# A helical minibinder against a phage tail tube protein

A surface that mixes exposed hydrocarbon with charged groups poses a chemical problem: a binder must cover the nonpolar parts while leaving the charges either solvated or paired. The site considered here, on a phage tail tube protein from Bacillaceae, spreads both kinds of group across strands and loops. The binder is a 65-residue miniprotein that presents two helices to it. All structures and binding outcomes below come from calculation, and none from experiment.

Target sequence: MAVGQKQAGVDVIVKVGEPSIAVGGQSGATINRSMNVIETTDKTSNGWVTKIGGTKEWSVEMDAFMVVGDAGYKAMNQAFKDRAEVDVEVEVAGFLFQGKALISDFPIEAPQDDAVTFSVTLEGTGELVESDATTATA

Starting binder: SNLMTKAQKRARLATIRSRKRETRRDIRIAKGYVAKGSKKIEKALRMLQNRLAYLSQQEAAVEAQ

Mutations are always in the binder. Each trial is compared with the parent, the best design so far, which stays in place unless a replacement is stated.

## The rim and the patch around target Phe65

Trial 1, Met4Leu + Gln8Glu, leaves predicted binding essentially unchanged. The old side chains only graze target Thr134 and Thr135, and the new ones make no lasting contact, so these positions appear peripheral.

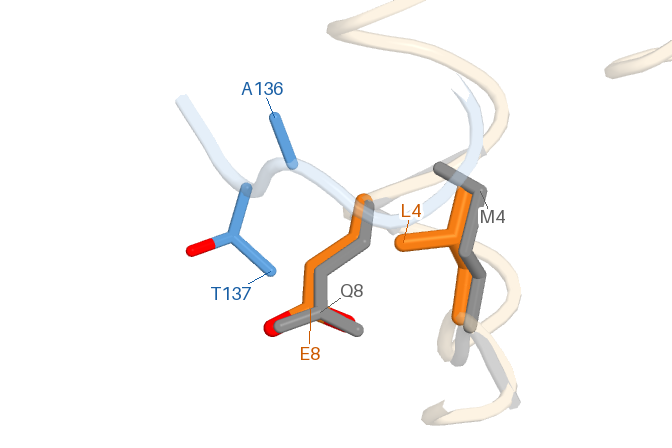
Met4Leu + Gln8Glu near target Ala136 and Thr137, with the old binder laid onto the new pose, old side chains gray, new ones orange and target residues blue. The close-ups each come from a single predicted structure, whose polar contacts are dashed; some don't hold up in repeat predictions, and the text doesn't count them.

In trial 2, Lys40His + Tyr54Leu is predicted to impair binding. In the parent, Lys40 forms a salt bridge with target Glu109 and a hydrogen bond with Thr117, while Tyr54 rests against target Asp11. Shorter, mostly neutral histidine may not replace the lysine, but the variant has no reliable pose to confirm this.

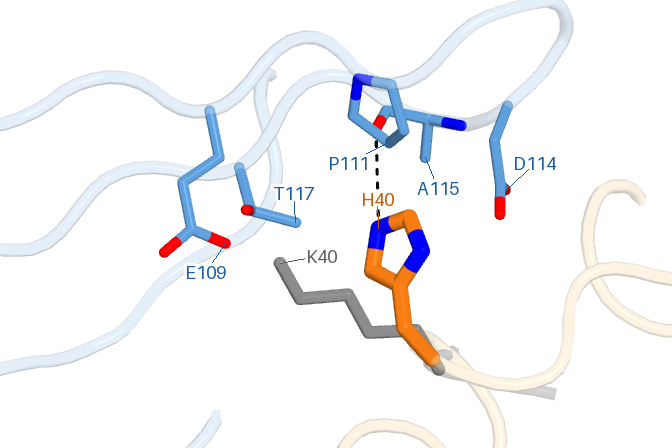
Lys40His beside target Glu109, Asp114 and Thr117.

With Gln8Val + Ala44Val, trial 3, computed binding goes down. The parent's Ala44 lies against target Phe65. Valine suits a helix less well than alanine, but the variant's placement is uncertain and contacts offer no explanation.

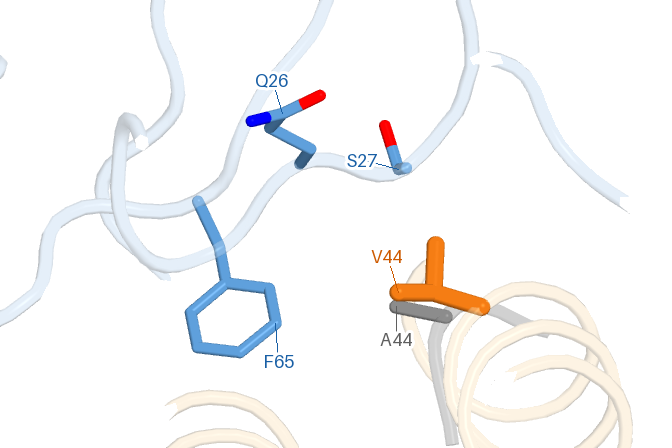
Ala44Val beside target Gln26, Ser27 and Phe65.

Trial 4, Tyr33Leu + Ser38Ile, is predicted to weaken binding greatly. Tyr33 covers target Ala115, and Ser38, in the loop between the helices, hydrogen-bonds to target Asp114. No dependable pose emerges, but isoleucine cannot supply that bond, a plausible part of the cost.

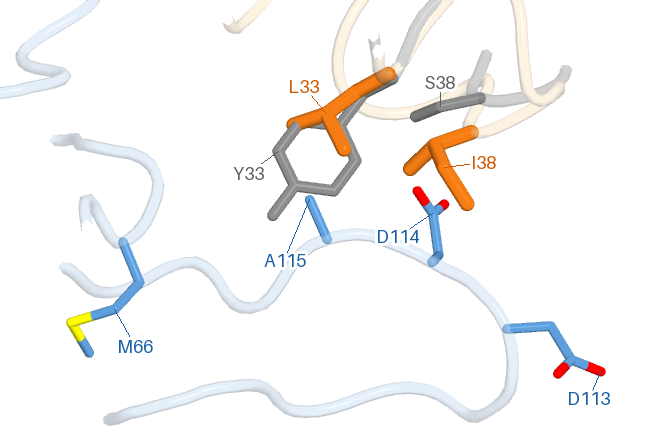
Tyr33Leu + Ser38Ile laid onto the parent's pose, near target Asp114 and Ala115.

The calculation strongly disfavors trial 5, Tyr33Phe + Lys40Phe + Ile41Lys. Phenylalanine removes the charge that paired with target Glu109, while lysine brings a charge to where Ile41 touched nonpolar target Phe65 and Ala115. Either mismatch could contribute, though the variant cannot be placed with confidence.

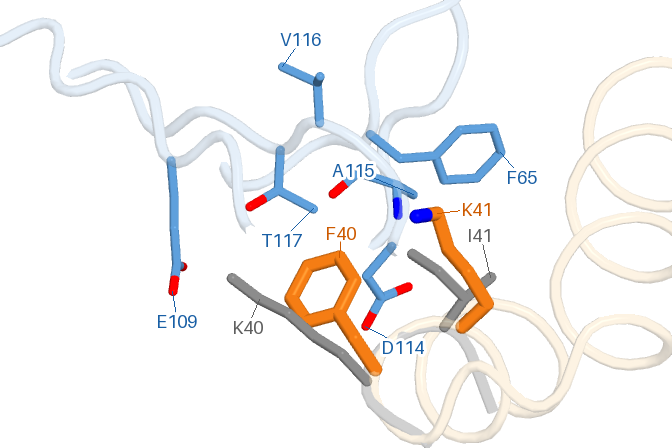
Lys40Phe + Ile41Lys laid onto the parent's pose, near target Phe65, Glu109 and Ala115.

For trial 6, Leu3Lys + Arg25Glu, the predicted effect is negative. Leu3 has no stable contact, and Arg25 just reaches target Gly24 and Asp70. Glutamate might repel that aspartate, although the new pose is too uncertain to tell.

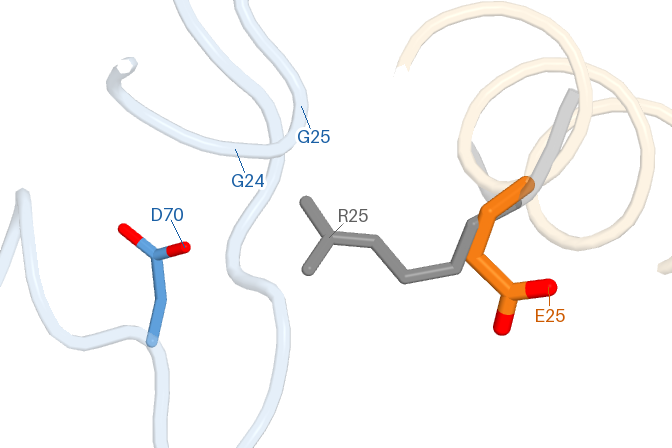
Arg25Glu near target Gly24, Gly25 and Asp70.

Trial 7, Glu22Thr + Ile41Met + Gln58Leu, is predicted to improve binding and becomes the parent. Thr22 gives up a faint contact with target Ala22, and Met41 retains isoleucine's contacts with target Phe65 and Ala115. Leu58 packs against target Ala133 and Thr134, where glutamine had no steady partner. This added nonpolar contact may help, but the three mutations share the credit.

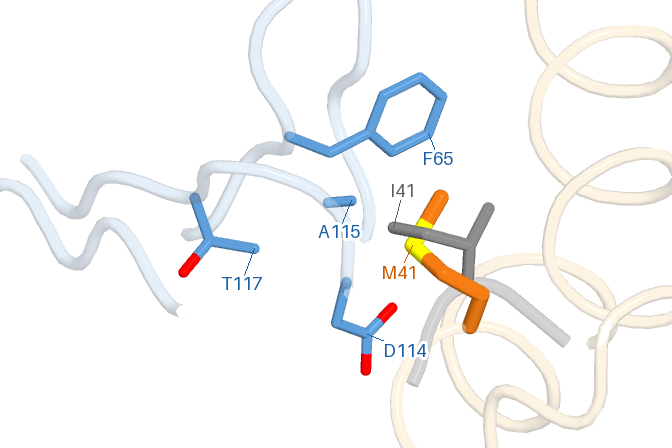
Ile41Met beside target Phe65, Asp114 and Ala115.

## The surface around target Ile13 and Glu91

Computed binding goes down sharply in trial 8, Arg25Leu + Tyr33Asp + Leu58Tyr. Leucine cannot keep the salt bridge that Arg25 now makes with target Asp70, and Asp33 would put like charge near target Asp114. Tyrosine also adds bulk where Leu58 meets target Thr134. Without a reliable pose, these remain possible causes.

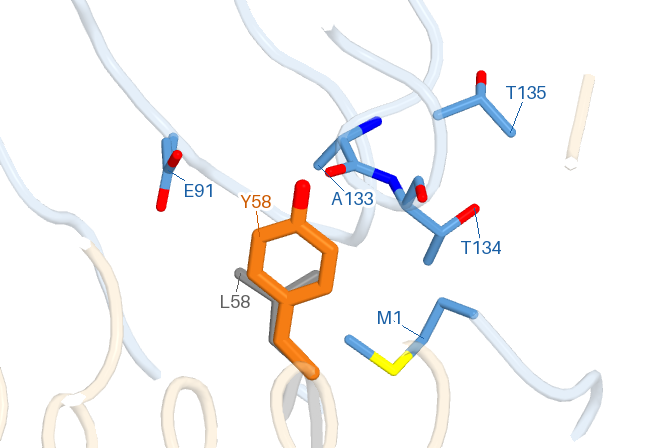
Leu58Tyr laid onto the parent's pose, near target Ala133, Thr134 and Thr135.

Trial 9, Arg12Lys + Tyr54Arg + Leu58Ile, is disfavored by the calculation. The binder shifts, and Lys12 loses arginine's bonds to target Glu91 and the Ala133 backbone. Arg54 merely brushes target Gln7 and Asp11, where tyrosine packed against Met1 and Glu91, and Ile58 disengages. Even chemically similar replacements need not preserve contacts.

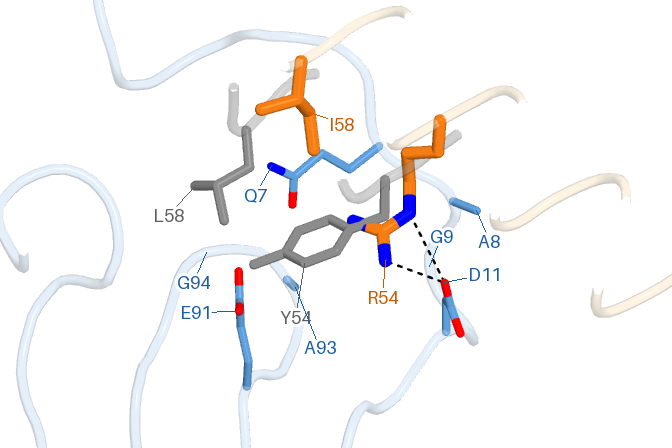
Tyr54Arg + Leu58Ile with target Gln7, Asp11 and Glu91.

Asn2Phe + Arg12Lys + Tyr54Glu, trial 10, is predicted to weaken binding. The pose moves, and Phe2 finds a new contact with target Thr137, but Lys12 again lacks a partner. Glu54 lies against target Gly9 and close to Asp11, probably an unfavorable meeting of like charges.

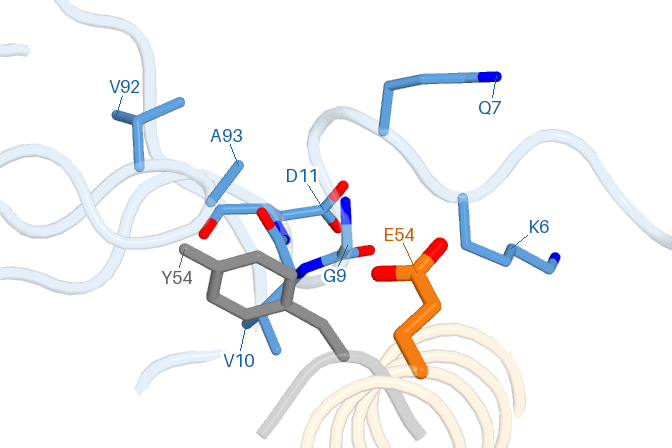
Tyr54Glu near target Gly9, Val10 and Asp11.

In trial 11, Arg19Thr + Leu48Met + Gln65Ile, the predicted effect is positive, and all three mutations are carried forward. Thr19 trades a salt bridge with target Asp11 for packing on Ala22. Met48 keeps target Phe65 and also reaches Gly25, while Ile65 gives up hydrogen bonds to target Thr134. Binder Arg51 now pairs with target Asp11, so that charge is still satisfied.

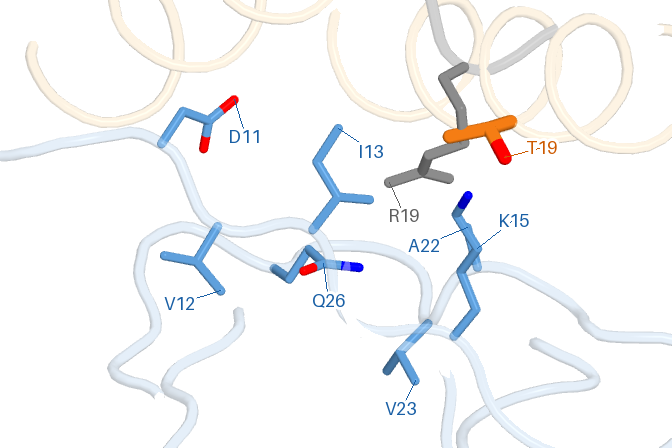
Arg19Thr near target Asp11, Lys15 and Ala22.

Trial 12, Arg25Lys + Met48Leu + Ile65Gln, makes no clear difference to computed binding. Lys25 loses the salt bridge to target Asp70, Leu48 loses contact with target Gly25, and Gln65 regains a hydrogen bond to target Thr134. Since two of the preceding mutations are reversed here, Arg19Thr may explain that gain, although Arg25Lys clouds the comparison.

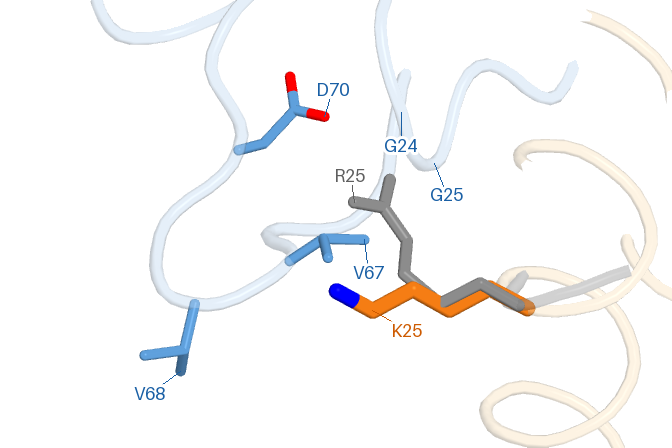
Arg25Lys near target Val67, Val68 and Asp70.

For trial 13, Thr22Ile + Arg51Tyr + Leu58Phe, the predicted effect is strongly negative. Arg51 packs on target Ile13, pairs with Asp11 and hydrogen-bonds to the Gln26 backbone; of these, tyrosine keeps only Ile13. Ile22 and Phe58 make little contact, and the binder shifts. The loss of arginine's polar network is a likely contributor.

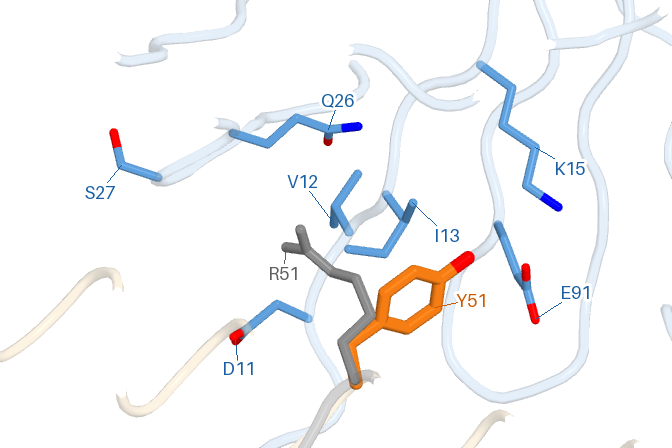
Arg51Tyr among target Asp11, Ile13 and Gln26.

Trial 14, Arg12Phe + Tyr54Trp, is predicted to impair binding. Phe12 touches target Ala133 but cannot pair with Glu91. Trp54 rests on target Ala93, surrendering tyrosine's packing on Ile13 and hydrogen bonds to Glu91 and Gly94. Binder Leu58 also leaves target Thr134, suggesting that the larger rings fit poorly together.

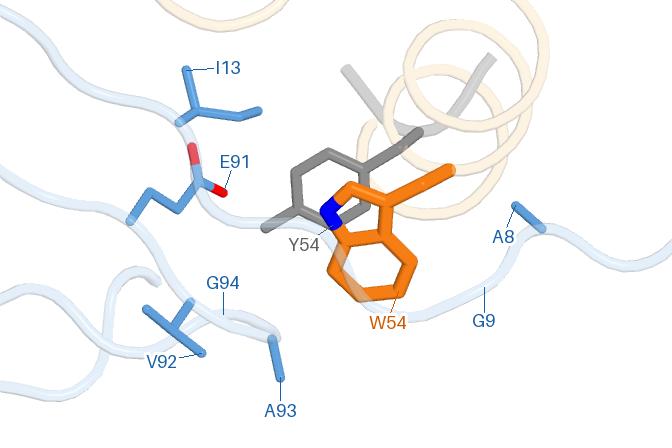
Tyr54Trp near target Ile13, Glu91 and Ala93.

Computed binding holds roughly steady in trial 15, Leu3Lys + Arg12His + Tyr33Ser. Lys3 loses a backbone hydrogen bond to target Thr137, and Ser33 leaves target Ala115. His12 exchanges the salt bridge with target Glu91 for a hydrogen bond to the Ala133 backbone, and avoids the like charge of Lys15. Neither that bridge nor the ring at binder position 33 appears indispensable.

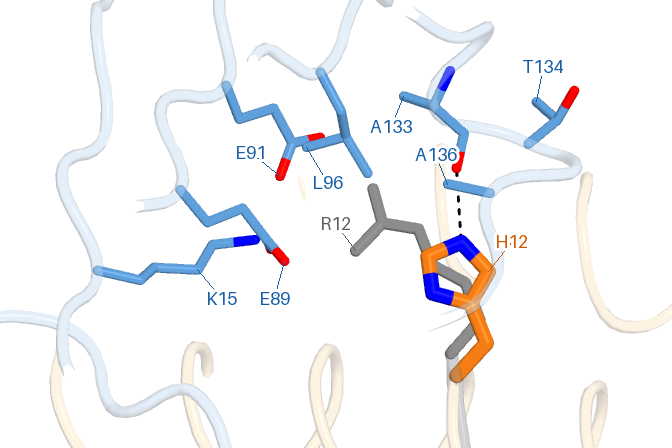
Arg12His near target Lys15, Glu91 and Ala133.

Trial 16, Arg12Lys + Arg25Leu + Arg51Ser, is strongly disfavored by the calculation and yields no trustworthy pose. The three arginines pair with target Glu91, Asp70 and Asp11, respectively. The first two bridges have each been lost without predicted harm, which casts suspicion on Arg51Ser without isolating it.

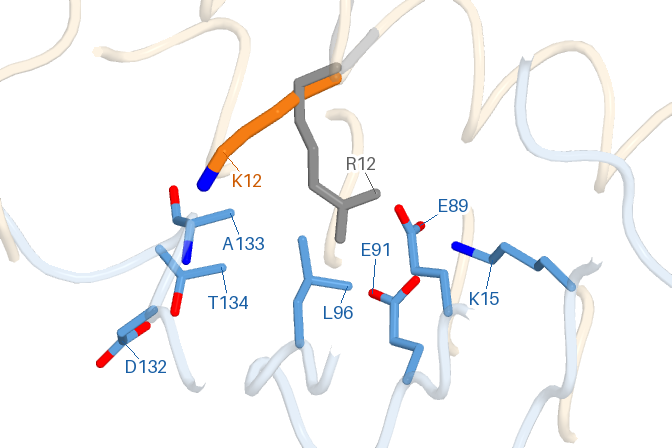
Arg12Lys laid onto the parent's pose, near target Lys15, Glu89 and Glu91.

## Target Ser27, Ala93 and the glycine loop

Trial 17, Ala44Ile + Tyr54Phe, is predicted to strengthen binding and becomes the parent. Ala44 only skims target Ser27, whereas isoleucine packs against both Ser27 and Phe65. Phe54 moves onto target Ala93, giving up tyrosine's hydrogen bonds and its contact with Ile13. Fuller nonpolar packing may outweigh those losses. Valine at position 44 accompanied a predicted decline in an earlier parent, so isoleucine's extra reach or its context may matter.

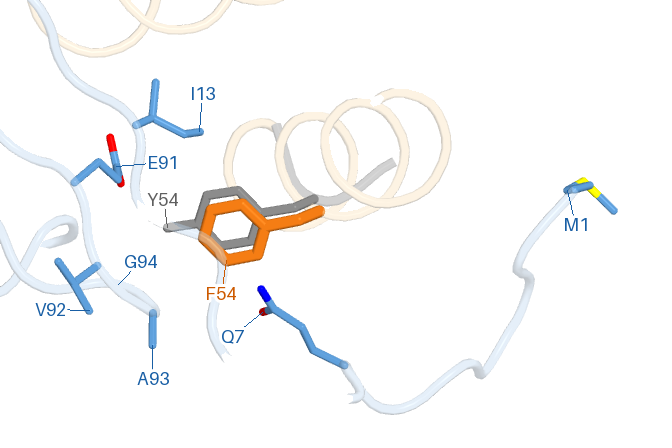
Tyr54Phe near target Glu91, Ala93 and Gly94.

In trial 18, Asn2Met + Asp26Tyr + Met41Trp, computed binding goes down steeply. Asn2 is marginal, but Asp26 lies against target Gly24 and hydrogen-bonds to the Gly25 backbone, and Met41 rests on target Phe65. Two large rings may crowd these close contacts, though no reliable pose is available to show it.

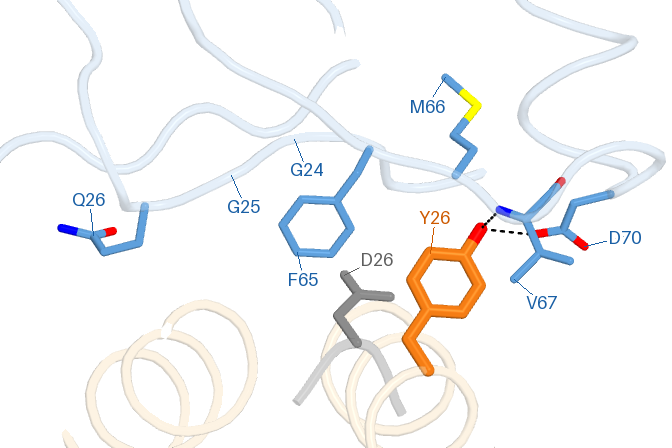
Asp26Tyr near target Gly24, Gly25 and Phe65.

## What the target wants

The best design is that of trial 17, with predicted binding far stronger than at the start and a confidently modelled interface. It carries Arg19Thr + Glu22Thr + Ile41Met + Ala44Ile + Leu48Met + Tyr54Phe + Gln58Leu + Gln65Ile.

Final binder: SNLMTKAQKRARLATIRSTKRTTRRDIRIAKGYVAKGSKKMEKILRMMQNRLAFLSQLEAAVEAI

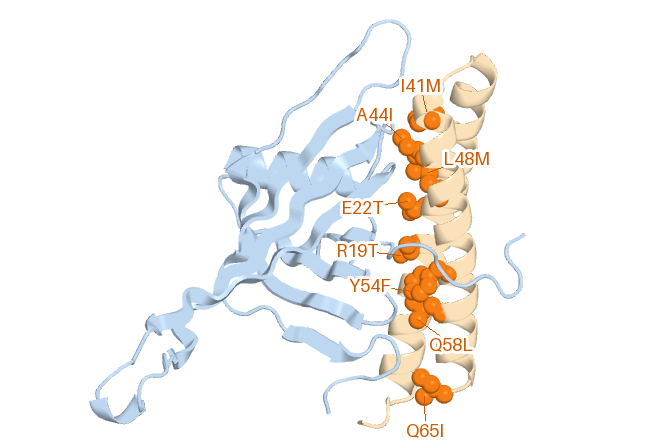
The final complex, with the target pale blue, the binder pale orange and side chains that differ from the start as orange spheres.

The predictions favor aliphatic side chains around target Phe65, supplied by binder Ile29, Met41, Ile44 and Met48. They also favor threonine at binder position 19 against target Ala22, and phenylalanine at 54 against target Ala93. Leucine is the preferred residue tried at binder position 58, although it is not among the final contacts.

Among the binder's polar residues, the predictions favor keeping Arg51 for target Asp11 and the Gln26 backbone, Asp26 for the Gly25 backbone, and Ser38 for Asp114. Binder position 25 suits a positive charge near target Asp70, position 12 accepts arginine or histidine, and lysine remains the safest choice at 40.

The disfavored variants suggest avoiding charge or a bulky ring at binder position 41, large rings at 26 and 58, lysine at 12, and acidic residues at 25, 33 or 54, which face the target's aspartates. Because every trial combines mutations, these preferences for individual positions remain inferences.